Client: My target is a DUF3127 domain-containing protein from Capnocytophaga gingivalis, possibly just one domain of it: MELQGRIKLITPIQEYGANGFRKRELIIVTEEQYPQTISLEFTQGNCELLNGYQPGQVVKVTFDVRGREWTNPQGETKYFNSLVAWRIVNVEAQAQAPVQASTQATPPPPPPAQAPQGGTTFTPQPAVAPSGNDLEDDGLPF

My starting design is a 64-residue minibinder: SNEEAAARAIGDAVEIYEEAKRRGPEGMSKEEMERRFAEKVKNMSGEPLERGANLFFSMLDDLD

The predicted pose of the binder on its target:
């Protein structure tokens, strides 16, 4: 299944256990008359598919719907659904990537890995780890 | 607090997941993992339990 939307949030990779389970969430908002805010999960190796993305980009995400019924210890039957994503592509790649005049046209659909660009005027930091706002009061360099 | 309760439920899920990985692909059935999780969280309720359960089921899907 596929959904298209604008990235609202990318959570940090959470690792559970020693060499255990890795999970990351992508929050997108569909661009329609009544926008829907959708959470999709990326697990294990797929967590790194999000490394080249940041909030504000329009993306197309491919996922499977997983679901199960579970009766909790209180005897209540609960239903769990998840959208388990395994592919993401940038729909607005030219509008999002700063043009470095690179002659290579081989980068994957995410912008050229958000490569750490020397002298960049934008920091890609907001897309990668929004945990704890920038507590720097502002040491805006330049 | 809710954050402490969620951390316990998450820890219980992790413990079962790590044991299942130690045993190998057929060492613990999904049904046995679910039973163990229910026992570990039997005194938990509400949103913290559901957060732990959600992670637990993501882990079960990974072991498939």
């Amino acid at each position: 299944m596929e959904l298209q939307g604008r990235i609202k949030l990318i959570t940090p990779i959470q690792e559970y256990g020693a060499n255990g389970f890795r999970k990351r969430e992508l929050i997108i908002v569909t661009e329609e008359q009544y926008p829907q805010t959708i959470s999709l999960e990326f697990t294990q190796g797929n967590c790194e598919l999000l490394n080249g993305y940041q909030p504000g980009q329009v993306v197309k995400v491919t996922f499977d719907v997983r679901g199960r019924e579970w009766t909790n210890p209180q005897g209540e039957t609960k239903y769990f659904n998840s959208l388990v994503a395994w592919r993401i592509v940038n729909v607005e790649a030219q509008a999002q990537a700063p043009v470095q005049a690179s002659t290579q046209a081989t980068p994957p659909p995410p912008p050229p890995a958000q490569a750490p660009q020397g002298g960049t005027t934008f920091t890609p930091q907001p897309a990668v780890a929004p945990s704890g706002n920038d507590l720097e009061d502002d040491g805006l360099p330049f | 607090s809710n954050e402490e309760a969620a951390a316990r439920a998450i820890g219980d899920a992790v413990e079962i997941y790590e044991e299942a990985k130690r045993r190998g692909p057929e060492g613990m059935s999904k049904e046995e993992m679910e039973r163990r999780f229910a026992e570990k969280v039997k005194n938990m309720s509400g949103e913290p339990l559901e957060r732990g359960a959600n992670l637990f089921f993501s882990m079960l899907d990974d072991l498939d």

How does it sit?

Consultant: Binder helix 3 lies across two aromatic patches on the target, Tyr16 with Phe21 and Trp70 with Phe80. Helix 1 helps cover the first, and helix 2 the second. All structures and outcomes here come from computed predictions of the interface, not from measurements.

Client: Binder Val14 touches target Tyr16, while Asn43 has no steady contact. Does the Val14Ala, Asn43Asp variant bind less well than the start?

Consultant: No, it is predicted to bind about as well. Ala14 still reaches target Tyr16, so a methyl group may suffice, and Asp43 stays free. The start remains the parent sequence, which only a better design replaces.

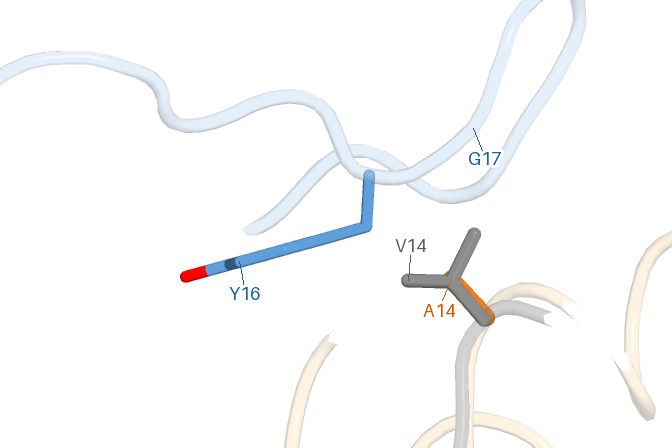
Val14Ala beside target Tyr16 and Gly17, with the old side chain gray, the new one orange and target residues blue. The close-ups each come from a single predicted structure, whose polar contacts are dashed; the discussion ignores those that don't recur across predictions.

Client: Binder Glu18 hydrogen-bonds to target Ala18's backbone, Val41 touches target Pro73, and Asp61 pairs with target Arg68. Could you assess whether Glu18Asp, Val41Met and Asp61Tyr make a better or worse binder?

Consultant: Neither; predicted binding stays comparable. Asp18 adds a hydrogen bond to target Asn19, Met41 shifts to target Trp70, and Tyr61 trades the salt bridge for packing against target Arg66 and Val84. Gains and losses may cancel.

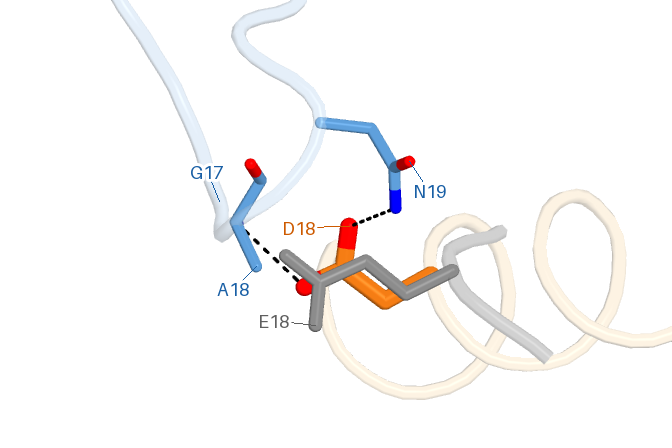
Glu18Asp beside target Gly17, Ala18 and Asn19.

Client: The binder's loop residue Ser45 rests on target Gln74. Is Ser45His predicted to bind less well?

Consultant: No, comparable binding is expected. Histidine touches the same glutamine, and its ring apparently adds little.

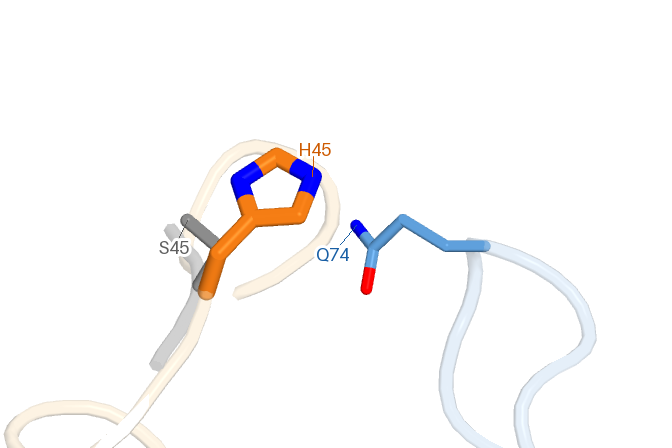
Ser45His beside target Gln74.

Client: I'm thinking about Leu49Arg in helix 3, where leucine touches target Trp70. Worth it?

Consultant: Probably not; binding is predicted to fall. Arginine keeps that contact, reaches target Asn72 and forms a salt bridge with target Glu76, but several binder contacts with target Pro73 and Gln74 disappear. The long, charged side chain may unsettle the fit there.

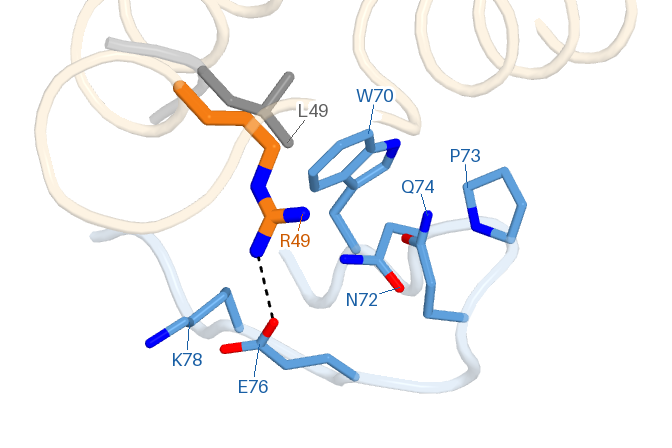
Leu49Arg among target Trp70, Asn72 and Glu76.

Client: Binder Leu55 touches target Tyr16 and Phe21, and Asp62 hydrogen-bonds to target Gln44. Does the Leu55Ala, Asp62Ser variant bind less well than the parent sequence?

Consultant: No, just as well in the prediction. Ala55 loses its contacts and Ser62 touches only target Phe21. A new salt bridge between binder Asp64 and target Arg66 may compensate.

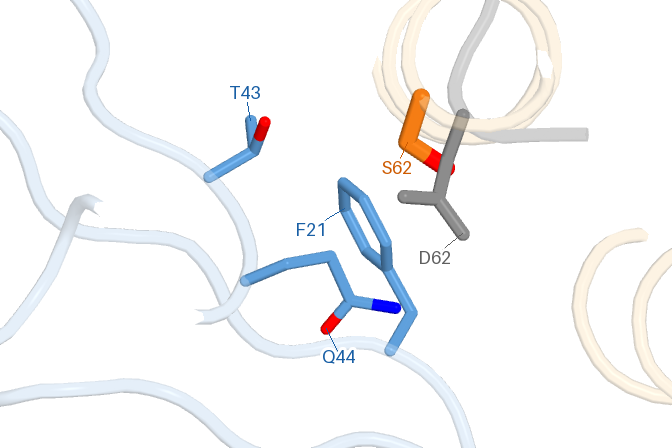
Asp62Ser beside target Phe21, Thr43 and Gln44.

Client: Binder Val14 meets target Tyr16, Asn54 meets target Phe80, and Leu60 grazes target Arg68. Do Val14Ala, Asn54Arg and Leu60Met make a better or worse binder?

Consultant: A better binder is predicted, so all three enter the parent sequence. Ala14 and Arg54 keep those partners, while Met60 settles against target Arg68. The longer side chains may cover the surface more fully, but no single mutation can be credited.

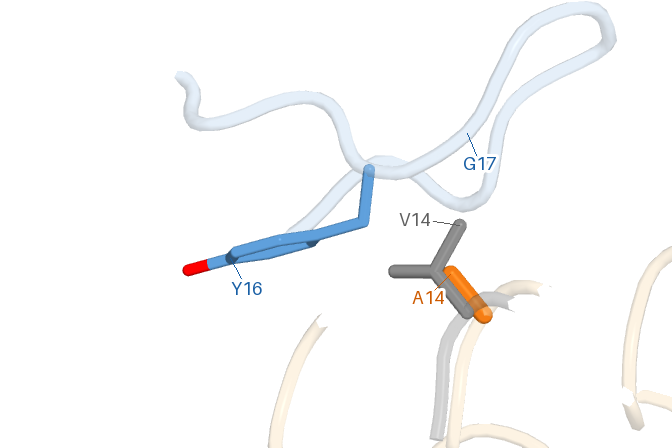
Val14Ala beside target Tyr16 and Gly17.

Client: Binder Lys40, in helix 2, has no lasting target contact. Would Lys40Leu be expected to bind less well than the parent sequence?

Consultant: No, comparable binding is predicted, probably because leucine also stays clear of the target.

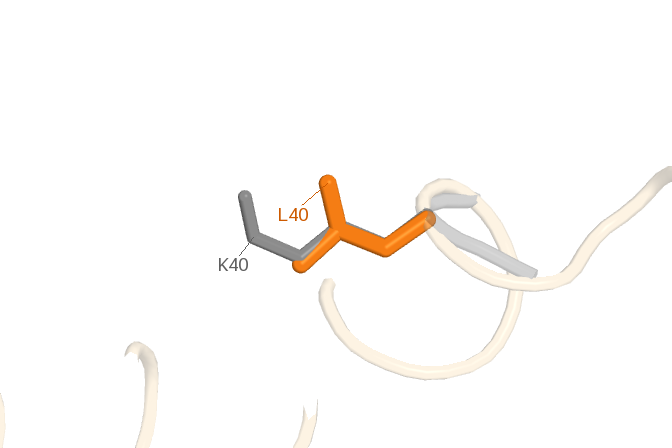
Lys40Leu, with no target residue near enough to draw.

Client: Binder Phe37 touches target Trp70, and Phe57 lies against target Arg68, Trp70 and Phe80. Are Phe37Ala and Phe57Tyr worth it?

Consultant: Probably not; predicted binding drops. Tyr57 keeps all three partners, but Ala37 cannot reach the tryptophan. The cost could come from losing that ring or from accommodating a polar hydroxyl.

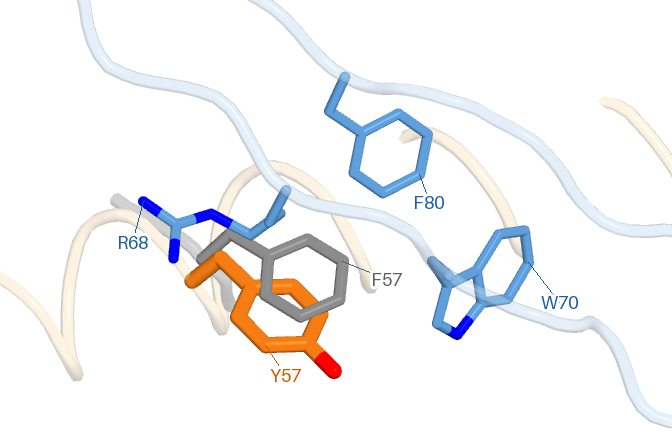
Phe57Tyr against target Arg68, Trp70 and Phe80.

Client: Binder Leu49 touches target Trp70 and Pro73, and Ser58 hydrogen-bonds to target Glu41. Does the Leu49Ile, Ser58Ile variant bind less well?

Consultant: Yes, less well by prediction. Ile49 keeps both partners, while Ile58 touches target Phe21 without the hydrogen bond. Binder Glu50 also loses its salt bridge to target Lys78. Branching near the backbone may fit poorly at either site.

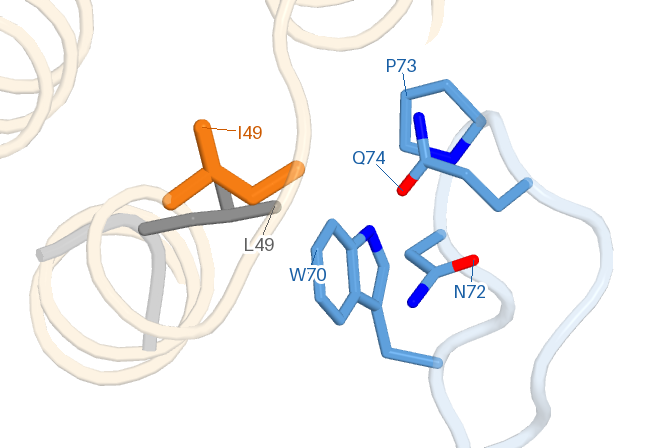
Leu49Ile near target Trp70 and Pro73.

Client: Binder Glu18 contacts target Gly17 and Ala18, and Glu34 pairs with target Arg68. Could you assess Glu18Asp with Glu34Met: better or worse?

Consultant: Better predicted binding, and both join the parent sequence. Asp18 keeps those contacts and adds hydrogen bonds to target Asn19's backbone and side chain. Met34 gives up the salt bridge to lie on target Trp70. The shorter acid seems to suit the loop, and methionine the aromatic ring, though their contributions aren't separated.

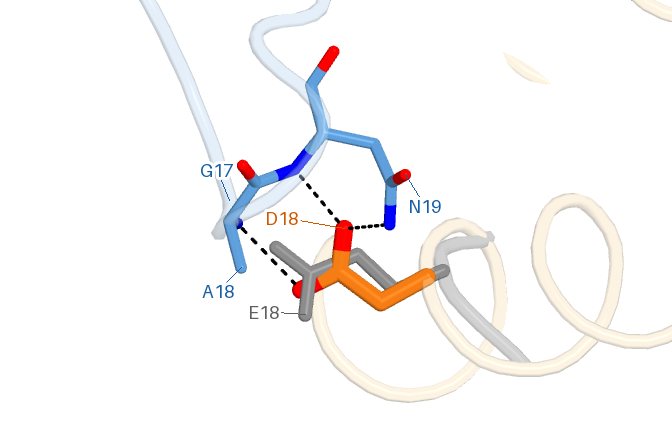
Glu18Asp at the target loop of Gly17, Ala18 and Asn19.

Client: Binder Ser45, Ser58 and Met60 contact target Gln74, Glu41 and Arg68, respectively. Is a design with Ser45Glu, Ser58Ala and Met60Leu predicted to bind less well?

Consultant: No, similar binding is expected. Glu45 loses contact, Ala58 lacks the hydrogen bond, and Leu60 only brushes the arginine, which suggests none of these interactions is essential.

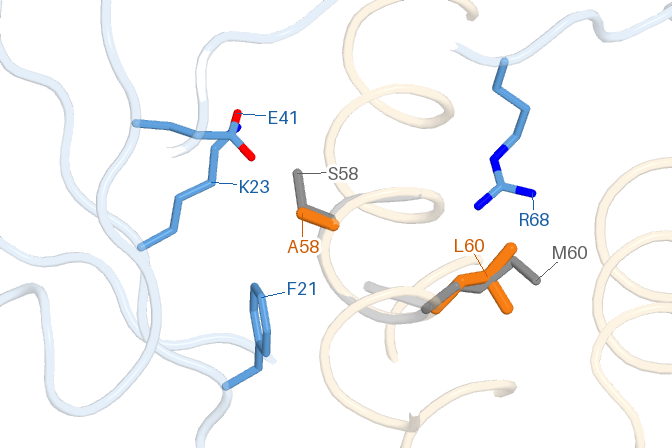
Ser58Ala and Met60Leu near target Phe21, Lys23, Glu41 and Arg68.

Client: Binder Asp18 holds target Ala18 and Asn19, Ala53 touches target Trp70 and Phe80, and Leu55 touches target Tyr16 and Phe21. Are Asp18Glu, Ala53Phe and Leu55Phe worth it?

Consultant: No, a large fall in binding is predicted. Glu18 loses the bonds to target Asn19, Phe53 keeps both partners, and Phe55 exchanges target Phe21 for target Lys23. Two rigid rings may crowd helix 3, compounding the lost bonds.

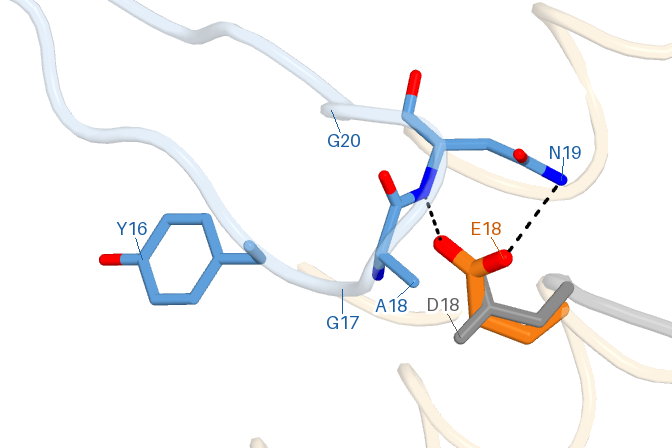
Asp18Glu beside target Tyr16 through Gly20.

Client: Binder Ala14 skims target Tyr16, Phe37 now only grazes target Trp70, and Arg54 lies on target Phe80. Does the Ala14Val, Phe37Tyr, Arg54Asn variant bind less well?

Consultant: Yes, modelled binding is weaker. All three pack against those partners, but binder Ala53 loses target Trp70 and Met60 loses target Arg68. Helix 3 may sit less snugly, though the contacts don't reveal which mutation is responsible.

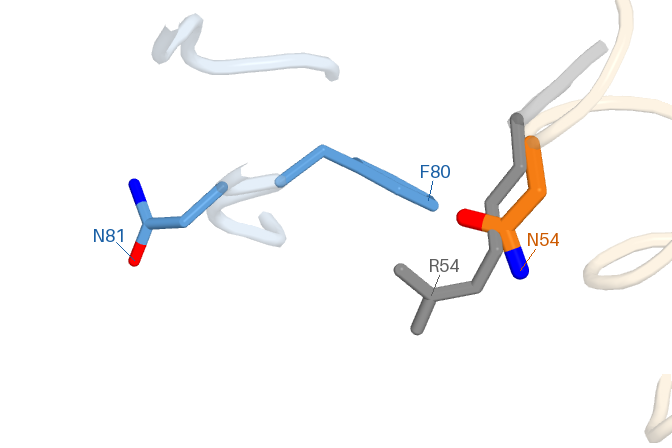
Arg54Asn beside target Phe80 and Asn81.

Client: Binder Ala53 touches target Trp70 and Phe80. Does Ala53Leu alone make a better or worse binder?

Consultant: A better one, by prediction, and it joins the parent sequence. Leucine contacts both rings, while binder Ala38 gains target Trp70 and Ser58 gains a hydrogen bond to target Lys23. Leucine probably fills hydrophobic space that alanine leaves open, without phenylalanine's rigid bulk.

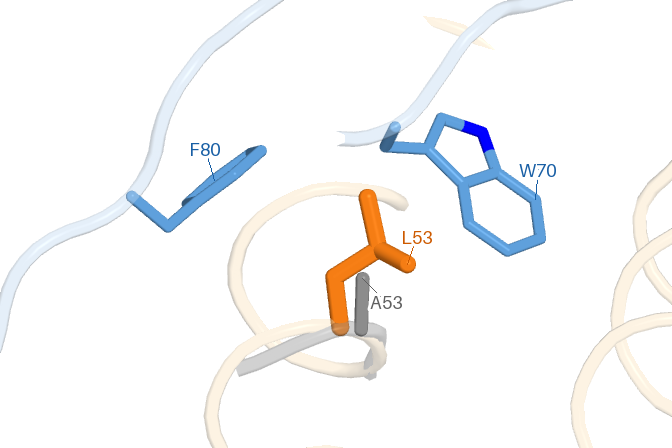
Ala53Leu against target Trp70 and Phe80.

Client: Binder Arg23 and Lys40 lack steady contacts, and Ser58 bonds to target Lys23 and Glu41. Would a design with Arg23Leu, Lys40Leu and Ser58Ala be expected to bind less well?

Consultant: No, comparable binding is predicted. Neither leucine engages the target. Ala58 loses both hydrogen bonds but still fits against target Phe21 and Lys23, so small size may matter more than the hydroxyl.

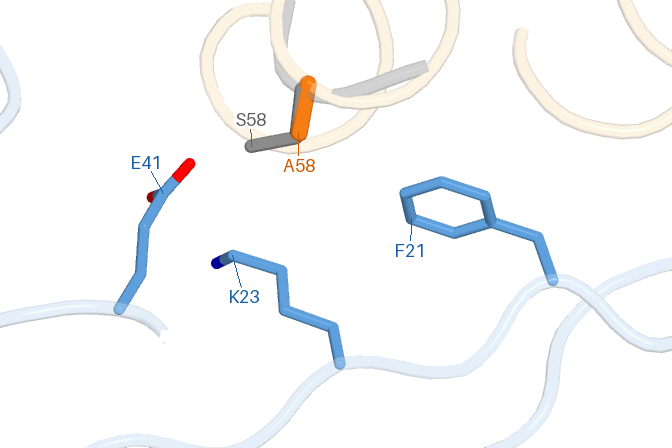
Ser58Ala beside target Phe21, Lys23 and Glu41.

Client: Binder Glu31 is off the interface, while Met34 and Phe37 touch target Trp70. Are Glu31Lys, Met34Gln and Phe37Tyr worth it?

Consultant: Not for binding; no change is expected. Lys31 stays free, and Gln34 and Tyr37 both keep the tryptophan contact, which apparently tolerates more polar side chains of similar size.

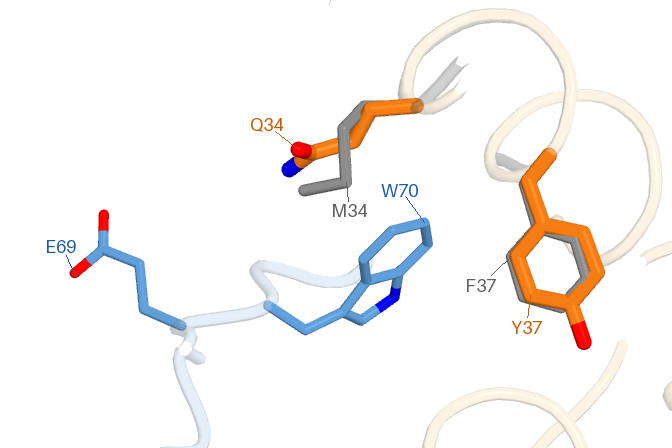
Met34Gln and Phe37Tyr beside target Glu69 and Trp70.

Client: Which design comes out best overall?

Consultant: The one carrying Val14Ala, Glu18Asp, Glu34Met, Ala53Leu, Asn54Arg and Leu60Met. It is predicted to bind far better than the start, with a confidently modelled interface: SNEEAAARAIGDAAEIYDEAKRRGPEGMSKEEMMRRFAEKVKNMSGEPLERGLRLFFSMMDDLD

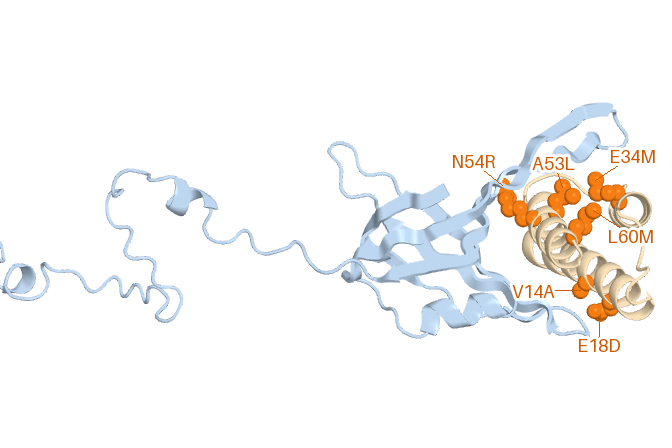
The final complex, with the target pale blue, the binder pale orange and side chains that differ from the start as orange spheres.

Client: So what does this target want from a binder?

Consultant: The predictions favor close packing over both aromatic patches. Around target Trp70 and Phe80, binder Leu53 has the clearest support, since it helps as a lone mutation. It is accompanied by Phe57, Arg54, an aromatic ring at 37, and methionine or glutamine at 34, though those preferences rest on combined mutations. Binder Ile10, Ala14, Tyr17, Leu55 and Met59 cover the target's Tyr16 and Phe21 patch.

Among polar contacts, the predictions favor binder Asp18 against the loop at target Asn19. The best design also keeps salt bridges from binder Glu50 and Asp61 to target Lys78 and Arg68. Binder position 58 appears to suit serine or alanine, while 23, 31, 40, 43 and 45 tolerate the changes tried.

The predictions disfavor arginine at binder position 49 and, less certainly because those mutations come in groups, alanine at 37, tyrosine at 57, isoleucine at 49 or 58, and phenylalanine at 53 or 55.